Scientist: The target is a putative Crp/Fnr family transcriptional regulator from Xanthobacteraceae, possibly just one domain of it.

Its sequence is MSIEDDIAFLERVPTLALIGREALRVIAISVERYAVPRGQALFREGDAADCAYVVVHGTFSVTRGNDEATRRPGQATRVGSTALLGEMALLTDTKRPATATALEDAEVLRLPRMVFLRTLESYPEAAHRLTRELTAQINATLAELEKVRRRLEAIDGEPRP

The starting minibinder is SRRLVRELDRLPRRFERIARALAPASSSGSSVRVRIAILRALHRLYFALLELREEFRRFLRRA

Modelled complex:
């Protein structure tokens, strides 16, 4: 197990690839490796969150309790290697919005928020790249929501049969 | 519903305020702590928008 292998693996995680190889070296030194047995929850909805996890191998089911009434069986989100679970916690003090459960024996890397924040403070270009990406995602999401607004206005304005 | 429509009005104005802070913070001279604070505000806003989108998707599926 070499640090260079860990860095190369982390570069395959899209959010982490943005921060650059030098910053990833610091992260690779700092992450903690954990085994998660089949059936065990990595985290549960409502838990206080101070870290994200990168899936090294194995498959996780991601479910929300509020969504179960509107979802069909088998439509739970499933994620595997290179997935970043709990990404919201890397920058935001928050609670877990969903439960992540191992569907088979799995392995994860734990990335604490404090490590991630300290890395961004040390590597300003990484922070800049994340800012640009978040801005792009916000603009795209706002455009999508404007389409939803127009659909709602069309419904309100249409005469009822 | 009506709460969701009010959020559709509020969140873009919040983005505009953050974006106004972002332009001077992107220039040379601003502290790294200010840039990180703005990044965290954008991140929080992004996830609020994702939650709102999901609430609308659920609402429209019932309609």
């Amino acid at each position: 197990m070499s640090i260079e292998d860990d860095i190369a693996f982390l570069e395959r995680v899209p959010t982490l690839a943005l921060i650059g190889r030098e910053a990833l070296r610091v992260i690779a030194i700092s992450v903690e490796r954990y085994a998660v047995p089949r059936g065990q929850a990595l985290f549960r909805e409502g838990d206080a969150a101070d870290c994200a996890y990168v899936v090294v191998h194995g498959t996780f089911s991601v479910t929300r309790g509020n969504d179960e009434a509107t979802r069909r069986p088998g439509q739970a989100t499933r994620v595997g290697s290179t997935a970043l679970l709990g990404e919201m916690a890397l920058l935001t003090d928050t609670k877990r919005p969903a439960t992540a459960t191992a569907l088979e024996d799995a392995e994860v890397l734990r990335l604490p928020r404090m490590v991630f924040l300290r890395t961004l403070e040390s590597y300003p270009e990484a922070a800049h790249r994340l800012t640009r990406e978040l801005t792009a995602q916000i603009n795209a999401t706002l455009a999508e929501l404007e389409k939803v607004r127009r659909r709602l206005e069309a419904i309100d304005g249409e005469p009822r049969p | 519903s009506r709460r969701l429509v009010r959020e559709l009005d509020r969140l873009p104005r919040r983005f505009e305020r953050i974006a106004r802070a972002l332009a001077p913070a992107s220039s040379s001279g601003s502290s790294v702590r200010v840039r990180i604070a703005i990044l965290r505000a954008l991140h929080r806003l992004y996830f609020a928008l994702l939650e709102l989108r999901e609430e609308f998707r659920r609402f429209l599926r019932r309609a």

Where is the site?

Colleague: Mainly along the target's last long helix and the helices and loops beside it, facing the binder's two helices. All structures and outcomes here are computed predictions, with no assay behind them.

Scientist: Each step changes the baseline, the best design so far, initially the starting one. What does p.Leu39Gln + p.Glu51Arg do to binding strength?

Colleague: Predicted strength falls sharply, and no reliable pose emerges. In the binder's second helix, Leu39 nestles among the target's Leu91, Ala127, Leu130 and Thr131, while Glu51 pairs with its Arg64. A polar amide in a greasy pocket and a reversed charge could each hurt.

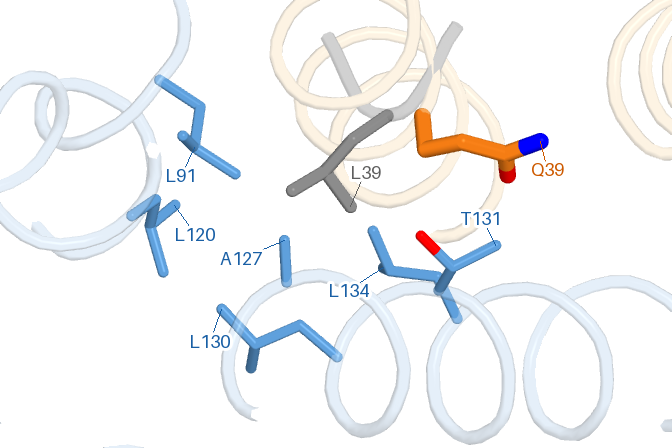
Here p.Leu39Gln is overlaid on the earlier pose near the target's Leu91, Ala127, Leu130 and Thr131, with the old side chain gray, the new orange and target residues blue. Here and below, any dashes link polar atoms that lie close in one sampled model; the description keeps to bonds found in a majority of the models.

Scientist: Does p.Arg35Ala + p.Leu42Asp + p.Leu60Tyr outperform the baseline?

Colleague: No, it is predicted to underperform badly, with no dependable placement. Binder Arg35 and Leu60 only graze the target, but Leu42 rests on its Leu134 and Ile138. Burying a charge there is the likeliest problem, though it isn't tested alone.

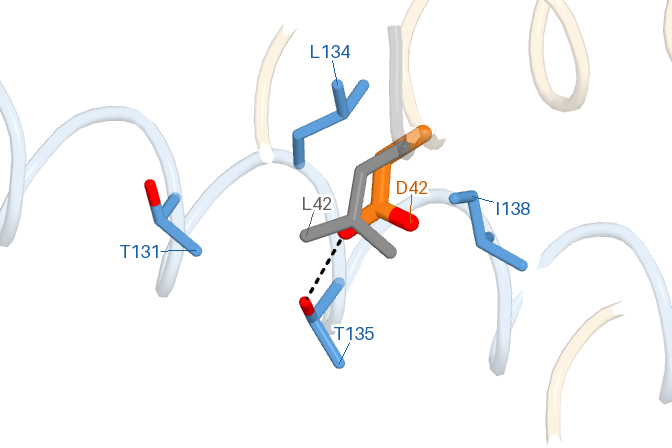
The p.Leu42Asp replacement appears with the target's Leu134 and Ile138.

Scientist: How would you describe the impact of p.Val5Glu + p.Ile36Ser + p.Phe47Ile?

Colleague: Strongly negative, by prediction, and the pose is again uncertain. Val5, in the binder's first helix, is peripheral, whereas Ile36 meets the target's Leu120 and Phe47 its Met88. Shrinking both probably removes useful hydrophobic contact.

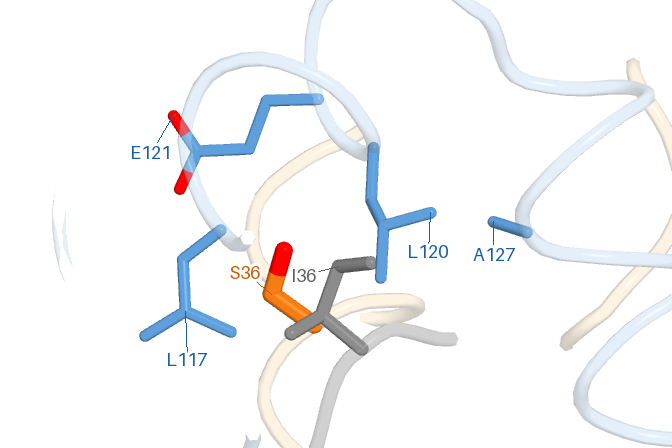
The p.Ile36Ser replacement is drawn near the target's Leu117, Leu120 and Glu121.

Scientist: What happens to binding strength with p.Arg40Met + p.Arg44Gln?

Colleague: It is predicted to be about unchanged, so the baseline stays. Binder Arg40 hydrogen-bonds to the target's Leu91 backbone and touches Leu117, but lies near the positive Arg113. Methionine keeps only the packing against Leu91, while binder Gln44 sits closer against the target's Thr92. Relieved repulsion may offset the lost bond.

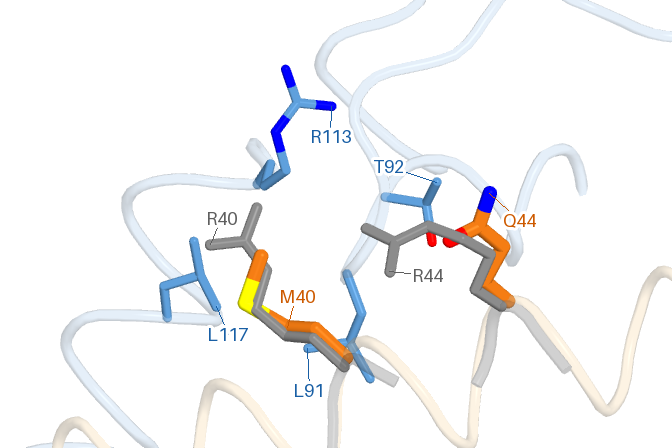
The target's Leu91, Thr92, Arg113 and Leu117 accompany p.Arg40Met + p.Arg44Gln.

Scientist: Does p.His43Lys + p.Leu45Phe beat the baseline?

Colleague: No, it models far worse. Binder Lys43 keeps histidine's contacts with the target's Met88 and Leu91 and gains a salt bridge to Glu87, but loses the hydrogen bond to Thr92. Binder Phe45 meets the target's Ile138 as leucine does. The contacts don't readily explain so large a drop.

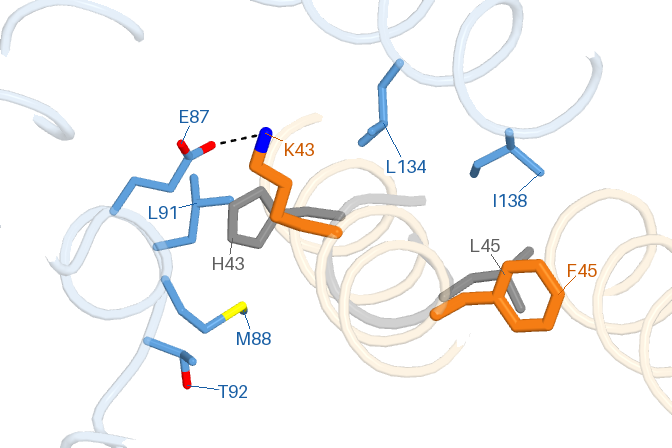
This view shows p.His43Lys + p.Leu45Phe with the target's Glu87, Met88, Thr92 and Ile138.

Scientist: What is the impact of p.Leu22Ser + p.Arg40Phe + p.Phe56Arg?

Colleague: Most likely very negative, the predictions say. Binder position 22 lets go of the target's Thr131, position 40 loses its bond to Leu91, and position 56 keeps Val148 but leaves Leu152. Since the Met40 variant loses that bond without apparent cost, I suspect the accumulated losses or the new side chains' fit.

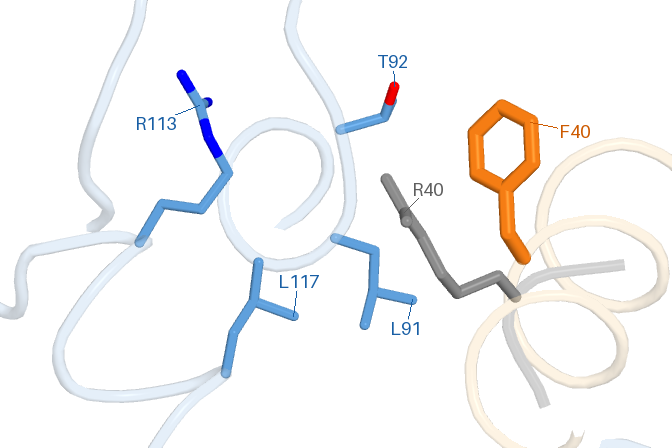
The p.Arg40Phe replacement is shown beside the target's Leu91, Thr92 and Arg113.

Scientist: How does p.Asp9Asn + p.Phe56His affect binding strength?

Colleague: Computed strength hardly moves, and neither replacement is kept. Binder position 9 gives up its salt bridge to the target's Arg149, and His56 retains Val148 but not Leu152. Neither lost contact seems essential, though binder Val5 now leans on Leu152 and may compensate.

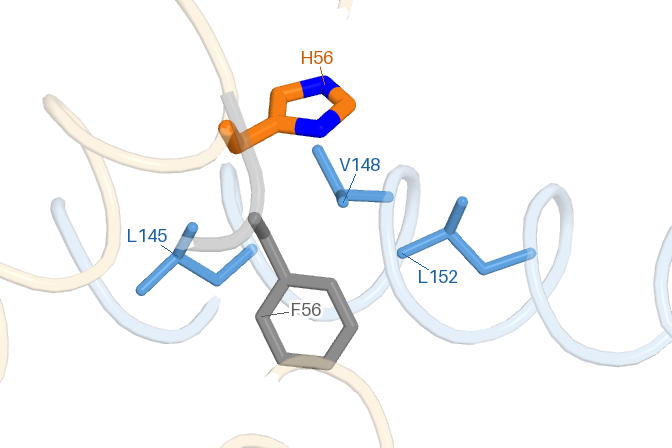
The p.Phe56His replacement appears with the target's Leu145, Val148 and Leu152.

Scientist: Is p.Leu8Gln + p.Phe15Ser better than the baseline?

Colleague: No, it is predicted to be much worse. Binder Leu8 lies against the target's Leu145 and Arg149, and Phe15 spans Thr135, Ile138, Asn139 and Leu142. With both polar, the binder shifts, putting Ser15 by the target's Ser30. That suggests these hydrophobic side chains help anchor the first helix.

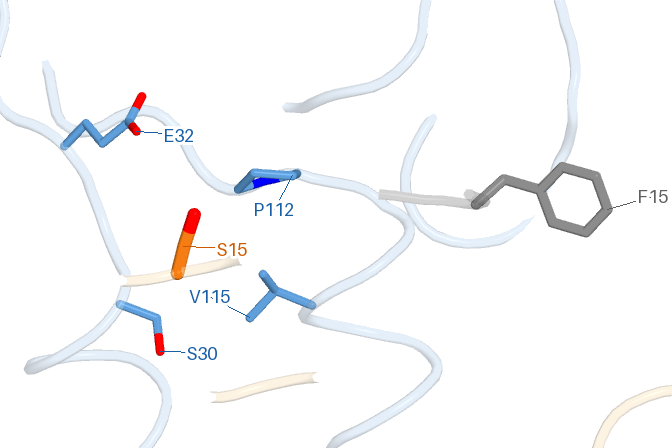
For p.Phe15Ser, the old binder is overlaid on the new pose near the target's Ser30 and Glu32.

Scientist: How would you rate p.Phe15Glu + p.Tyr46Glu + p.Glu51Asp?

Colleague: Severely negative in the prediction, which finds no convincing pose. The binder's Phe15 and Tyr46 both cover the target's Ile138, with Tyr46 also against Leu134 and Gln137. Carboxylates probably suit that surface poorly, and the shorter Asp51 may struggle to reach the target's Arg64.

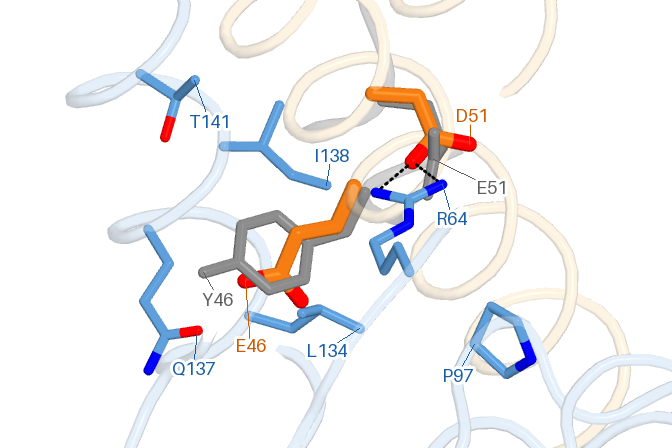
The target's Arg64, Leu134, Gln137 and Ile138 are drawn with p.Tyr46Glu + p.Glu51Asp.

Scientist: What does p.Phe15Tyr + p.Tyr46Phe do to binding strength?

Colleague: Predicted strength increases, making this the new baseline. Binder Tyr15 leaves the target's Thr135 but still covers Ile138 and Leu142, and now hydrogen-bonds to Asn139. Binder Phe46 keeps all of tyrosine's contacts. Plausibly one hydroxyl arrives where it has a partner and another leaves where it has none, but their contributions can't be separated.

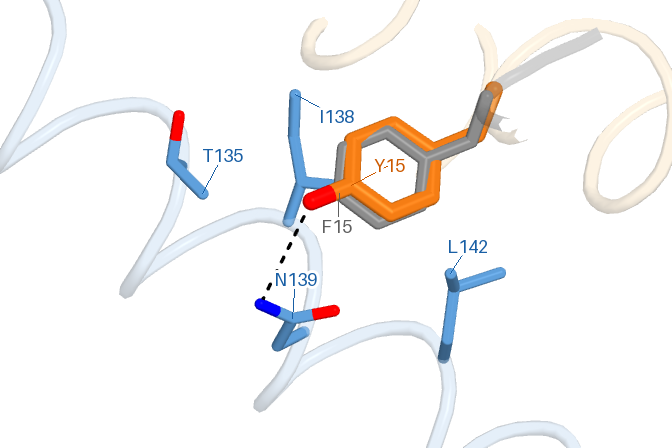
The p.Phe15Tyr replacement is shown with the target's Thr135, Ile138, Asn139 and Leu142.

Scientist: Does p.Val5Tyr + p.Phe56Met + p.Arg57Tyr outperform that baseline?

Colleague: Yes, it is predicted to, and all three carry forward. Where valine only brushes the target's Leu152, Tyr5 rests on it and hydrogen-bonds to Asp156 and the Glu153 backbone. Binder Met56 keeps the target's Val148 and trades Leu152 for Arg149. Tyr57 turns a faint contact with the target's Glu144 into a hydrogen bond and also meets Val148. Together they seem to grip the end of the long helix more fully.

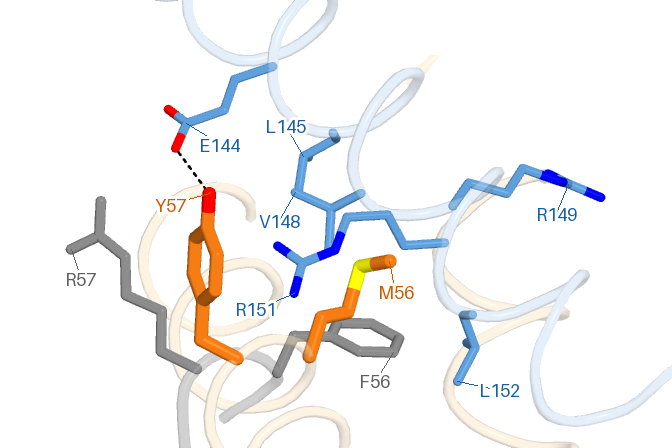
This view shows p.Phe56Met + p.Arg57Tyr with the target's Glu144, Val148, Arg149 and Leu152.

Scientist: What impact would you expect from p.Arg44Leu + p.Leu49Tyr?

Colleague: A large negative one, as modelled. Binder position 44 draws away from the target's Thr92, and His43 loses its bond there. Binder Tyr49 keeps leucine's contacts with the target's Ile138 and Leu142 but misses Leu145, and Leu45 comes off Ile138. The ring may be too bulky for this spot.

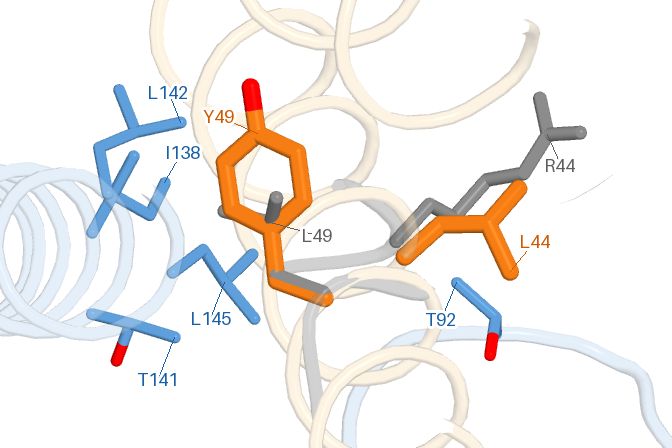
The target's Thr92, Ile138, Leu142 and Leu145 appear with p.Arg44Leu + p.Leu49Tyr.

Scientist: Does p.Val32Ile + p.Phe47Val change binding strength?

Colleague: It is predicted to be essentially unaffected, so the baseline stands. Binder position 32 still touches the target's Glu121 and Pro124, and position 47 its Met88. Both swaps stay nonpolar, and an aromatic ring at 47 looks dispensable here.

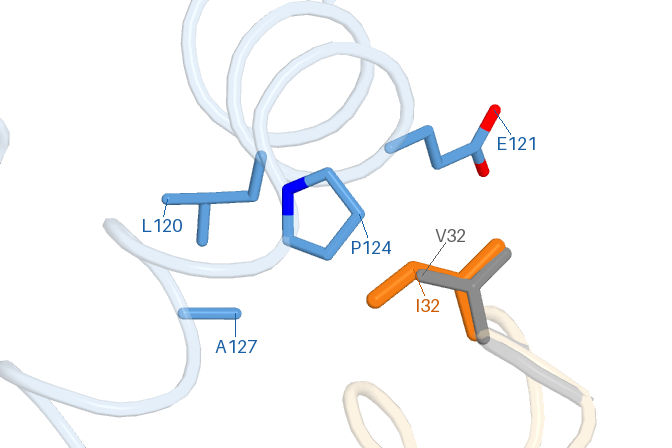
The p.Val32Ile replacement is drawn beside the target's Glu121 and Pro124.

Scientist: Does p.Pro12Lys + p.Leu42Tyr + p.His43Ala do better than the baseline?

Colleague: No, they are predicted to perform alike, and nothing is adopted. Binder Lys12 stays on the target's Leu142 and pairs with Glu146, but approaches the positive Arg149. Tyr42 adds the target's Thr131 and Thr135 to leucine's contacts, while Ala43 keeps only Leu91. Gains may cancel losses, but the bond from His43 to the target's Thr92 is apparently not indispensable.

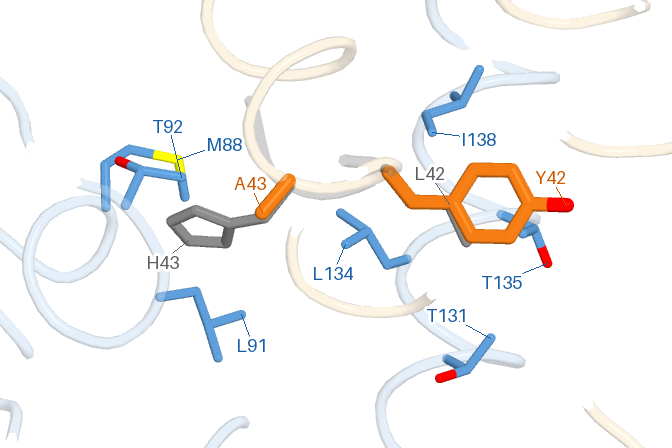
This view shows p.Leu42Tyr + p.His43Ala with the target's Leu91, Thr92, Thr131 and Leu134.

Scientist: How would you describe the effect of p.Tyr5Asn + p.Leu42Met?

Colleague: Negative, most likely, going by the prediction. Binder Asn5 loses tyrosine's packing and hydrogen bonds, merely skimming the target's Arg149. Met42 extends to the target's Thr131 and Thr135, yet binder Tyr15 detaches from Asn139. This fits a useful role for Tyr5, although methionine may share the blame.

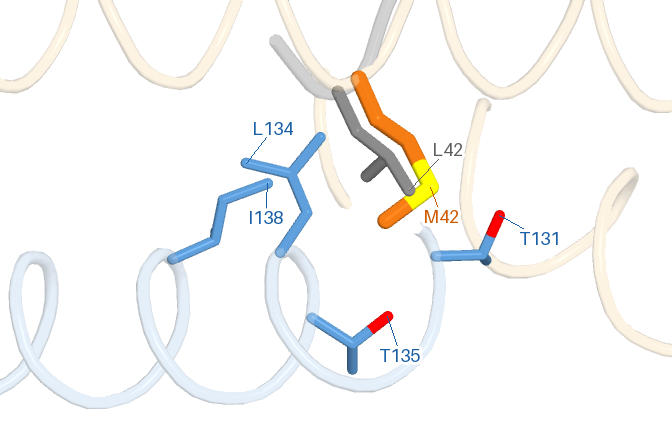
The p.Leu42Met replacement appears with the target's Thr131, Leu134, Thr135 and Ile138.

Scientist: What does p.Arg35His + p.Leu42Tyr + p.Phe47Val do to binding strength?

Colleague: Predicted strength decreases. Binder position 35 goes from grazing the target's Pro124 to touching Ala127 and His128 and hydrogen-bonding to Thr131. Tyr42 also reaches Thr131, while binder Leu22 loses it and Val47 slips off the target's Met88. Tyr42 and Val47 each occur in neutral steps, so His35 or the combination may be responsible, perhaps through crowding.

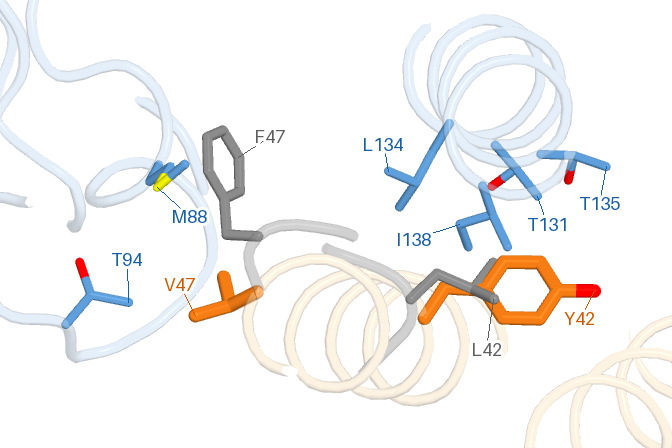
The target's Met88, Thr131, Leu134 and Ile138 are shown with p.Leu42Tyr + p.Phe47Val.

Scientist: Which design comes out best overall?

Colleague: The one carrying p.Val5Tyr + p.Phe15Tyr + p.Tyr46Phe + p.Phe56Met + p.Arg57Tyr. It is predicted to bind better than the start, with a confidently modelled interface.

Its sequence is SRRLYRELDRLPRRYERIARALAPASSSGSSVRVRIAILRALHRLFFALLELREEMYRFLRRA

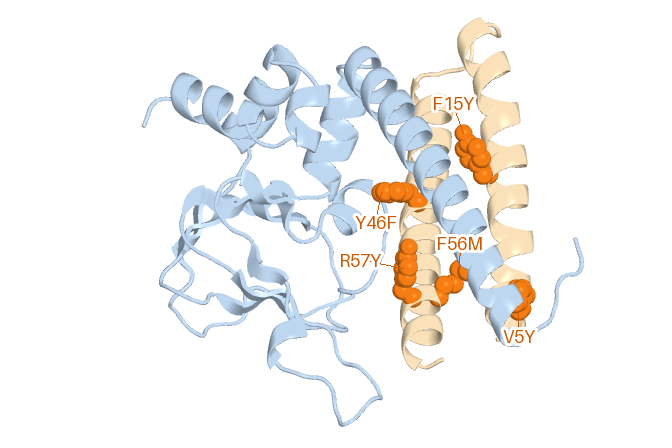
The whole final complex shows the target in pale blue, the binder in pale orange and side chains that differ from the start as orange spheres.

Scientist: So what does this target want from a binder?

Colleague: The predictions favor a hydrophobic core, with binder Leu39 against the target's Leu91 and Leu130, Ile36 against Leu120, and Leu42, Leu45, Phe46 and Leu49 along the stripe of Leu134, Ile138, Leu142 and Leu145. Binder Leu8 and a ring at 15 appear to hold the first helix.

Around that core, they favor tyrosines that both pack and hydrogen-bond: binder position 5 to the target's Glu153 and Asp156, 15 to Asn139, and 57 to Glu144, with Met56 resting on Val148. Binder positions 9, 32, 40 and 47 seem to tolerate some change.

They disfavor variants with charged or small polar side chains in the core, or with bulky rings at binder positions 45 or 49. Because the replacements come in groups, each single-position preference is an inference, and added contacts alone do not ensure better predicted binding.